Scientist: How does a small helical binder hold on to a surface that mixes acidic side chains with exposed hydrophobic ones? That is the problem posed by our target, a bacterial RsbT co-antagonist protein RsbRD N-terminal domain-containing protein.

The target sequence is MSDSSGGATSGQHSAREQIKARSNTIEEAYEFFLAYASQGLPSDVNTSHPIRDHLRRVDEALTGIGDFMMESARRLGVQNDAPYRAFLDVLDRDARDAQAALRLVLAQPAIGSQMIDNLNASIHLRALLTDLFLIDEILTISGE

The starting 64-residue minibinder is PPLSSLSKRSKRRLLFILSQIKHALKSILQALIESGGGDEDSEEVKIVRYLIDIVKDIMEEVLQ

Backbone model:
Amino acid sequence: MSDSSGGATSGQHSAREQIKARSNTIEEAYEFFLAYASQGLPSDVNTSHPIRDHLRRVDEALTGIGDFMMESARRLGVQNDAPYRAFLDVLDRDARDAQAALRLVLAQPAIGSQMIDNLNASIHLRALLTDLFLIDEILTISGE
Amino acid sequence: PPLSSLSKRSKRRLLFILSQIKHALKSILQALIESGGGDEDSEEVKIVRYLIDIVKDIMEEVLQ
């Protein structure tokens, strides 16, 4: 087995990149949610707003994330790590809960700053972000 | 070190923590107003509003 001096094989490097890309999509949108929440803006009900695009991007990134992460576990060599697999079930549930919250917001005709501030405060978004931060820490340590 | 020199990863972690602090302070603010019969001019309310504003200012700086 070839193992780079960076502590990861080519397949593990690709899997980590794909996981980071999904996390980055979610975290970029979260930065936008925080900025939007701070602006005190009423939403324009007549047109799409960038906030709706970011909400949709998070929804897309969360769709099937449990299956995606389980498939990635094989490439990372952790497919037989029972605690890791059990945590991916937690991530999948938290992702679906966060999706429910995001979709409720998307269903509204107006999405003002206060509504996004409330979304940012929700336990469902917090749980998702905490899960992603934990996975990132574990993968960073294991890739060293 | 300046906030602008933090890595993207560190900025995101800091923003998440600051957002949680802001929401906790907003919860404290609501509780103070309710316990004071709706008084929004008490010294305690003014202090908590100031803290919320400071947290918001730090978040805005990190987001730049």

Colleague: All structures and binding outcomes here are computed; none is measured. The binder's first helix lays Leu15 against target Leu34, and Phe16 against target Tyr30, Arg126, Leu129 and Phe133. Around them, binder Arg9, Arg12, Arg13, Lys22 and Lys26 pair with target carboxylates. From the second helix, Met59 and Leu63 also reach Leu34. Each mutant is compared with the baseline, the best design so far.

Scientist: What does p.Arg12His + p.Ser19Phe do to the binder?

Colleague: It is predicted to weaken binding greatly. Arg12 forms salt bridges with target Glu27 and Glu31 and a hydrogen bond to Asn24, while Ser19 only grazes target Tyr30 and Leu34. The mutant has no reliable bound structure. Histidine is shorter and mostly neutral, and phenylalanine may crowd the serine's space, but either could be responsible.

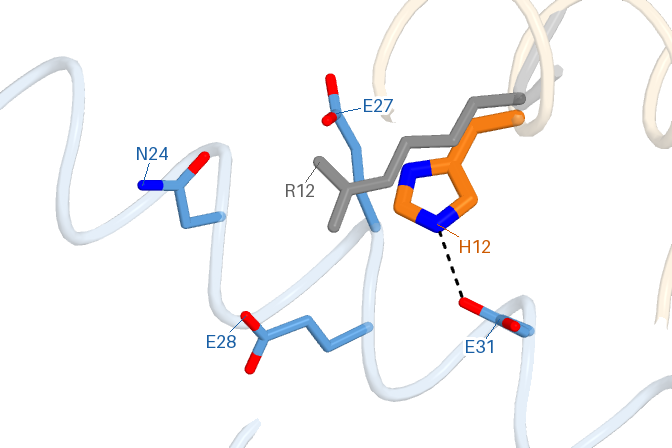
The p.Arg12His site beside target Asn24, Glu27, Glu28 and Glu31, with the old side chain gray, the new one orange and target residues blue. Here and below, any dashes link polar atoms that lie close in one sampled model; the text follows the consensus of the predictions, so the two can differ.

Scientist: And p.Arg9Lys + p.Arg13Pro?

Colleague: This is expected to be a much weaker binder. Both arginines pair with target Asp136 and Glu137, and Arg13 also rests on target Phe133. No dependable placement emerges for the mutant. I suspect the proline, which removes a charge and lacks the backbone NH that a helix needs.

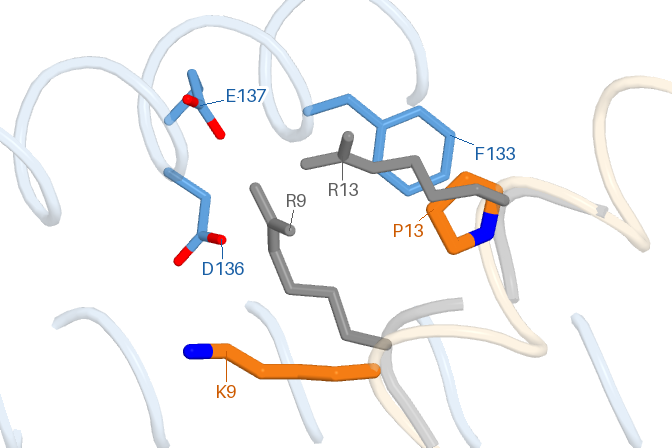
The p.Arg9Lys + p.Arg13Pro sites near target Phe133, Asp136 and Glu137.

Scientist: What about p.Arg9Lys + p.Arg12Ile?

Colleague: Predicted binding is improved, and this becomes the baseline. Lys9 keeps the salt bridges to target Asp136 and Glu137 and also touches Glu144. Ile12 gives up arginine's polar bonds, but still lies against target Glu27 and Glu31 and now reaches Phe133. Extra hydrophobic packing may outweigh salt bridges that compete with water, though the gain belongs to the pair.

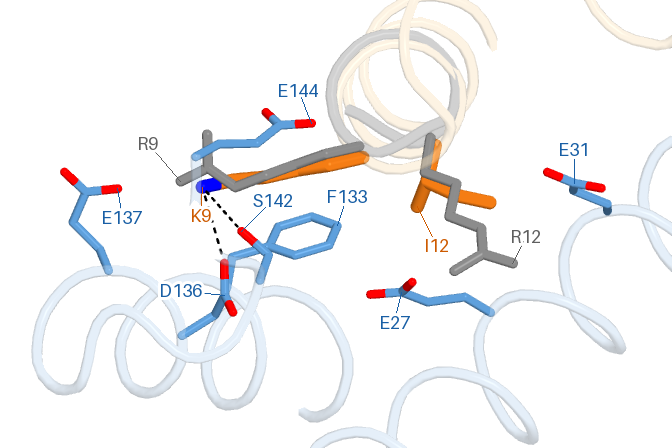
The p.Arg9Lys + p.Arg12Ile sites with target Glu27, Glu31, Phe133, Asp136 and Glu137.

Scientist: How does p.Arg13Ile + p.Leu15Ile compare?

Colleague: It underperforms badly in silico. In the baseline, Arg13 contacts target Phe133, hydrogen-bonds to its backbone and pairs with Asp136 and Glu137, while Leu15 meets target Leu34. The mutant's position is too uncertain to assign contacts. Isoleucine cannot supply the charge at 13, and its branch near the backbone may fit poorly at 15.

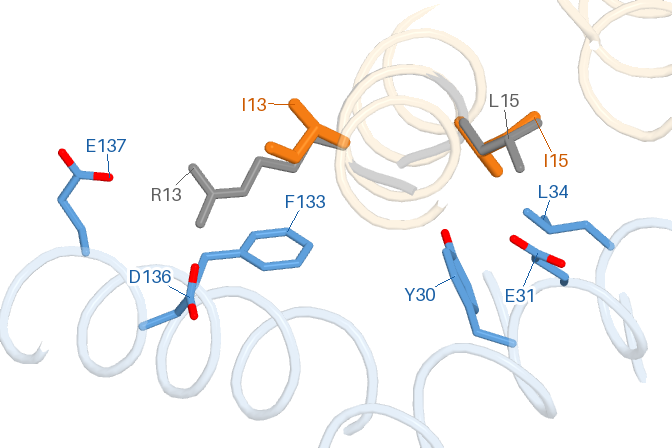
The p.Arg13Ile + p.Leu15Ile mutant laid onto the earlier design's pose, near target Leu34, Phe133, Asp136 and Glu137.

Scientist: What happens with p.Ser19Asn + p.Glu60Met?

Colleague: It is predicted to stabilize the complex, so both mutations join the baseline. Asn19 settles against target Leu34, which serine only brushed. Glu60 had no lasting target contact, and Met60 just skims target Ser38. Binder Lys9 also shifts from target Glu137 to Glu27. A snugger fit at 19 could help, as could shedding a negative charge near an acidic target.

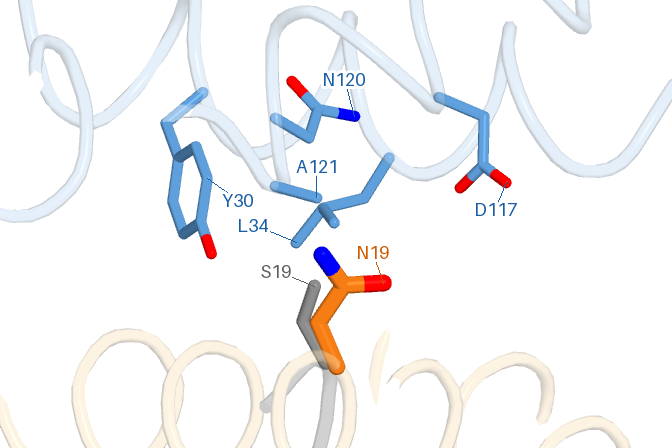
The p.Ser19Asn site among target Tyr30, Leu34, Asp117, Asn120 and Ala121.

Scientist: Take p.Gln20Asp + p.His23Gln.

Colleague: Predicted binding is reduced. Asp20 turns glutamine's packing against target Arg126 into a salt bridge. Gln23 retains histidine's hydrogen bond to target Asp117 and its contact with Ala121, but loses the packing against Asp117. Elsewhere, the salt bridges from binder Lys9 to target Glu27 and binder Arg13 to target Asp136 disappear. A new ion pair evidently does not guarantee a gain.

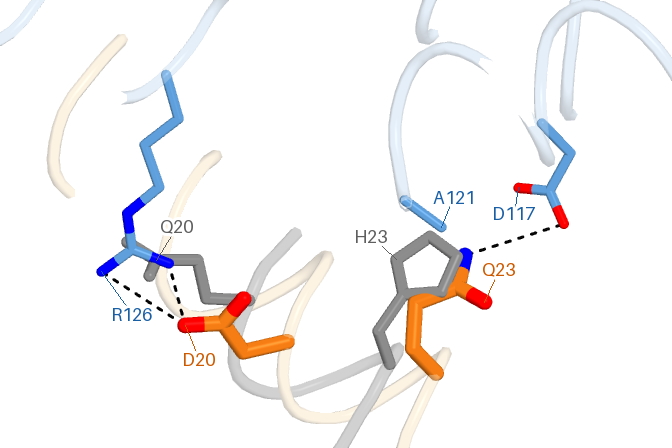
The p.Gln20Asp + p.His23Gln sites with target Asp117, Ala121 and Arg126.

Scientist: And p.His23Gln + p.Ser35Ala?

Colleague: Predicted binding is essentially unchanged, and the baseline stays. Gln23 again hydrogen-bonds to target Asp117 and touches Ala121, while binder position 35 has no persistent target contact with either residue. Glutamine seems an adequate substitute at 23, which casts suspicion on Asp20 in the previous mutant.

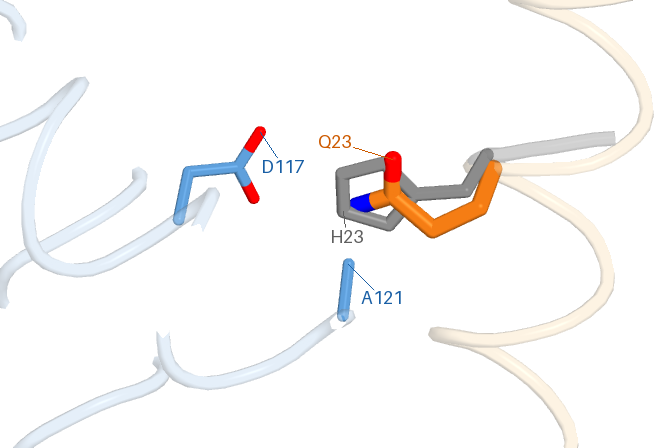
The p.His23Gln site beside target Asp117 and Ala121.

Scientist: What comes of p.Lys8Gln + p.Leu63Ile?

Colleague: It performs about like the baseline in silico and is not carried forward. Binder position 8 trades a salt bridge with target Glu28 for a hydrogen bond to Glu31. Ile63 keeps leucine's contacts with target Leu34 and Ala35 but loses Glu31. Both look like tolerable exchanges.

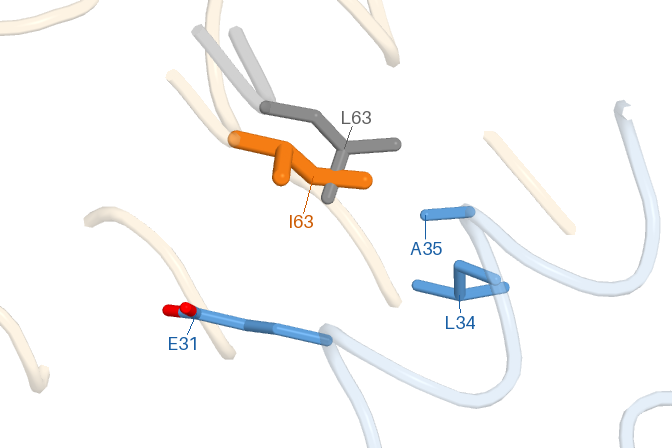
The p.Leu63Ile site near target Glu31, Leu34 and Ala35.

Scientist: Suppose we combine p.Gln20Asp + p.Leu63Ile.

Colleague: That is predicted to destabilize the complex. Asp20 again pairs with target Arg126, and binder Lys9 and Arg13 lose the same salt bridges as in the earlier Asp20 mutant. Ile63 now touches only target Glu31. Since each partner mutation is tolerated elsewhere, aspartate is the likely liability. It favors helices less than glutamine does and adds negative charge against an acidic surface.

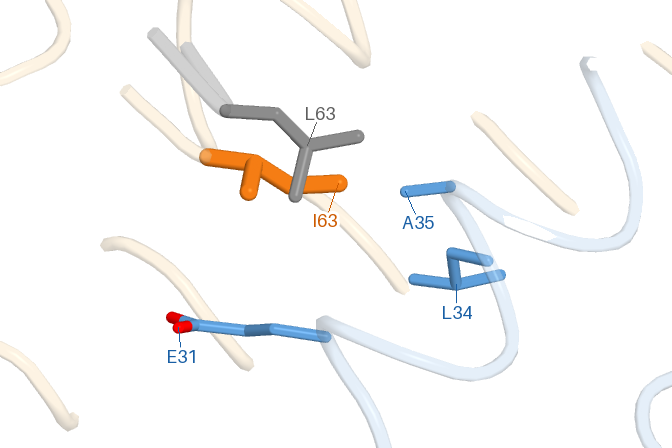
The p.Leu63Ile site with target Glu31, Leu34 and Ala35.

Scientist: How about p.Asn19Val + p.Leu63Tyr?

Colleague: Predicted binding is sharply reduced. Asn19 and Leu63 both lean on target Leu34, and with them replaced there is no trustworthy arrangement of the complex. Valine's branching or tyrosine's bulk may disturb the fit there, but their effects cannot be separated.

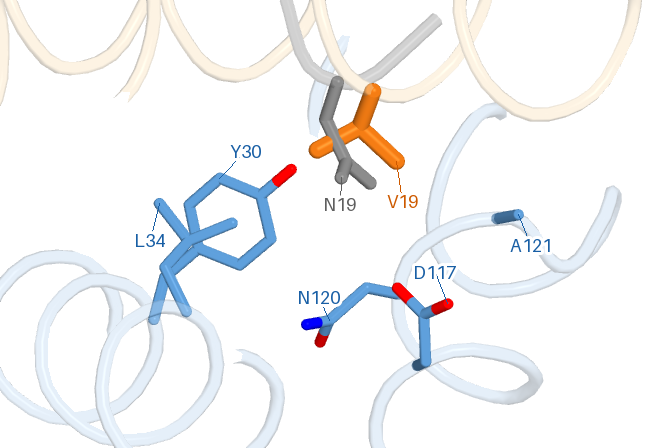
The p.Asn19Val site among target Tyr30, Leu34, Asp117, Asn120 and Ala121.

Scientist: What is the prediction for p.Arg13Glu + p.Leu15Ala?

Colleague: It is expected to be a weaker binder. Glu13 still touches target Phe133, but the salt bridges are gone, and its charge should repel target Asp136 and Glu137. Ala15 hardly reaches target Leu34, which leucine covered. Both mutations plausibly contribute.

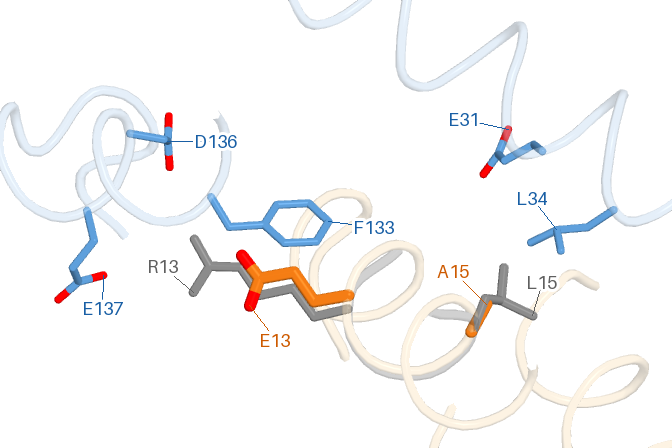
The p.Arg13Glu + p.Leu15Ala sites near target Leu34, Phe133, Asp136 and Glu137.

Scientist: And p.Arg13Trp + p.His23Leu?

Colleague: It is predicted to weaken binding. Trp13 rests on target Phe133 without arginine's pairing to Asp136 and Glu137. Leu23 keeps target Ala121 but cannot hydrogen-bond to Asp117. Binder Gln20 gains a hydrogen bond to target Arg126, apparently too little to offset placing hydrophobic groups beside those carboxylates.

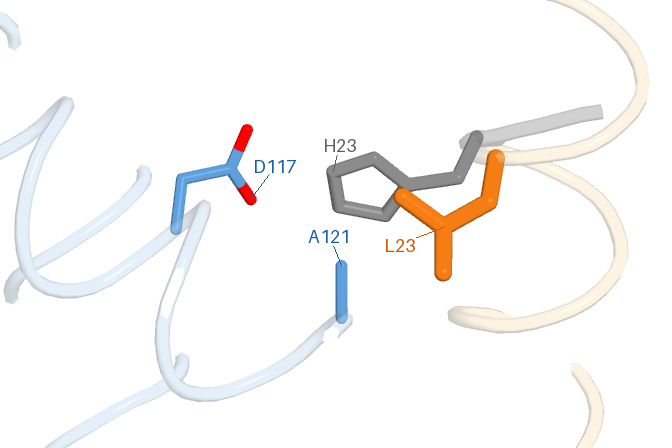
The p.His23Leu site beside target Asp117 and Ala121.

Scientist: Where does p.Lys56Glu + p.Leu63Ile land?

Colleague: It is predicted to leave binding about the same, so the baseline holds. Neither lysine nor glutamate at binder position 56 steadily engages the target. Ile63 retains only target Ala35, but binder Met59 picks up target Leu34, and Met60 meets Ala35 and Ser38. The methionines may compensate.

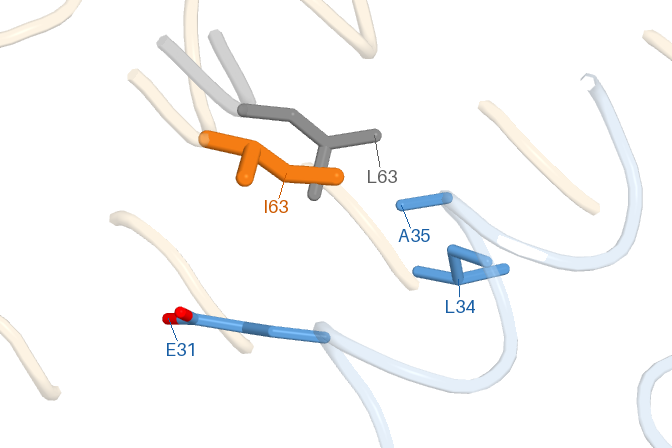
The p.Leu63Ile site facing target Glu31, Leu34 and Ala35.

Scientist: What about p.Leu15Ala + p.Met60Ala?

Colleague: This mutant underperforms in silico. Ala15 again nearly loses target Leu34, and Ala60 lacks even methionine's light touch on target Ser38. Binder Ile12 also comes away from target Phe133. With both Ala15 mutants faring worse, leucine's reach probably matters, although neither isolates it.

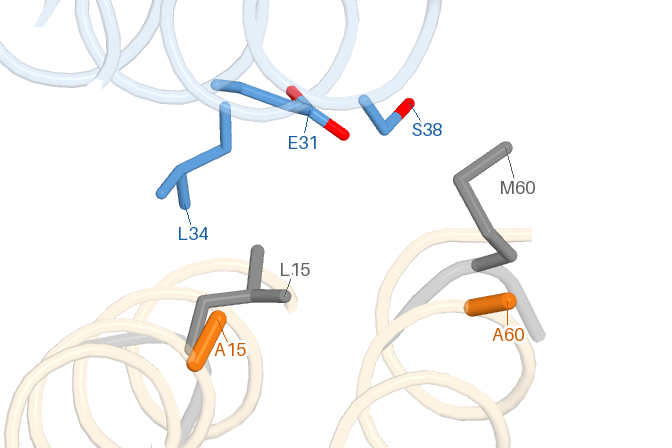
The p.Leu15Ala + p.Met60Ala sites near target Glu31, Leu34 and Ser38.

Scientist: And p.His23Gln + p.Lys56Glu?

Colleague: There is no clear change in predicted binding, and the baseline remains. Gln23 preserves the hydrogen bond to target Asp117, and Glu56 has no stable target partner. Binder Lys9 switches from target Glu27 to Glu137, suggesting that it can use either acid.

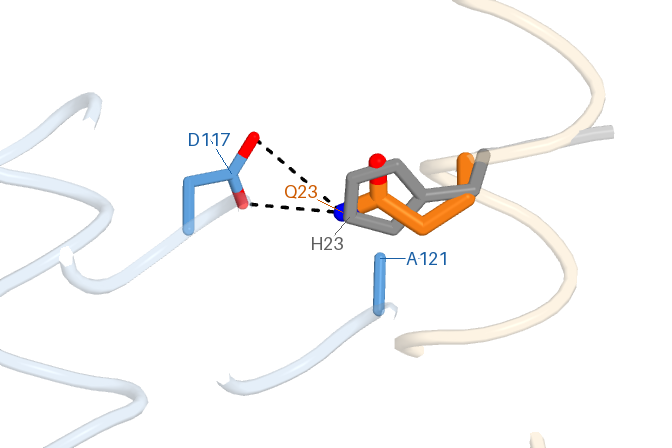
The p.His23Gln site with target Asp117 and Ala121.

Scientist: What does p.Arg13Lys + p.Lys9Ser do?

Colleague: Predicted binding is roughly unchanged, so neither mutation is kept. Ser9 loses the salt bridge to target Glu27 and only brushes Asp136 and Ser142. Lys13 stays on target Phe133 without arginine's salt bridges. The contacts do not explain why this costs so little. Perhaps a positive charge near target Asp136 and Glu137 suffices without close pairing.

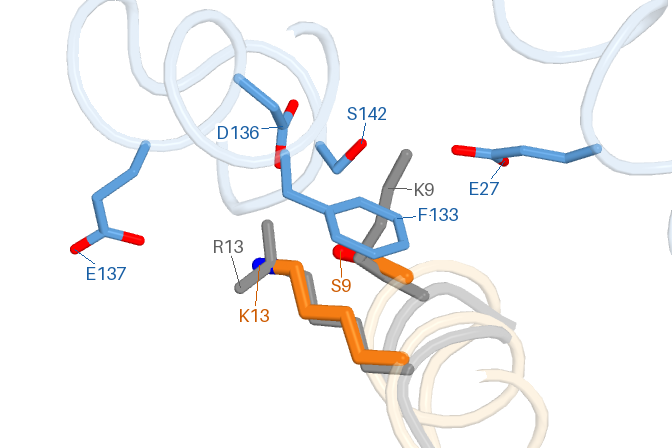
The p.Lys9Ser + p.Arg13Lys sites with target Glu27, Phe133, Asp136, Glu137 and Ser142.

Scientist: Which design is best overall?

Colleague: The one carrying p.Arg9Lys + p.Arg12Ile + p.Ser19Asn + p.Glu60Met. It is expected to be a much stronger binder than the starting design, and its interface is modelled with confidence.

Its sequence is PPLSSLSKKSKIRLLFILNQIKHALKSILQALIESGGGDEDSEEVKIVRYLIDIVKDIMMEVLQ

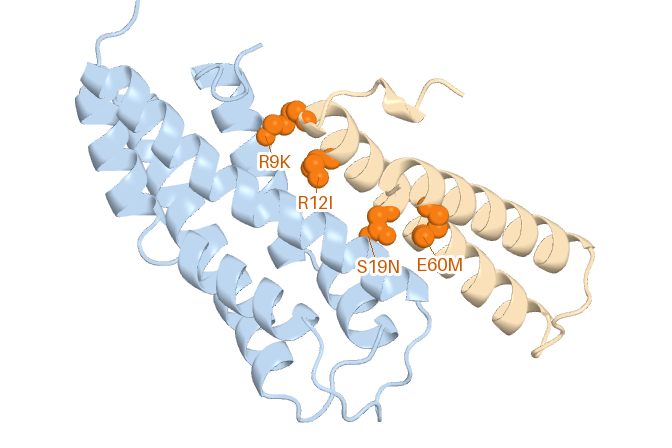
The final complex, with the target pale blue, the binder pale orange and the side chains that differ from the start as orange spheres.

Scientist: So what does this target want from a binder?

Colleague: The predictions favor a hydrophobic center with charged and polar edges, bearing in mind that every mutation came paired. Binder Ile12 and Phe16 cover target Phe133, with Phe16 also reaching Tyr30, Leu129 and Thr130. Binder Leu15, a modestly sized Asn19 and an aliphatic residue at 63 gather around target Leu34, with Met60 nearby.

At the edges, they favor arginine or lysine at binder position 13, neutral glutamine at 20, and histidine or glutamine at 23 to hydrogen-bond with target Asp117. Binder Lys22 and Lys26 also pair with Asp117, though they, like Phe16, are never varied. Binder positions 8, 9, 35 and 56 appear more forgiving.

The predictions argue against aspartate at 20, shrinking Leu15, and proline, acidic or hydrophobic residues at 13. With less certainty about which partner is to blame, they also discourage histidine at 12, isoleucine at 15, phenylalanine or valine at 19, leucine at 23 and tyrosine at 63.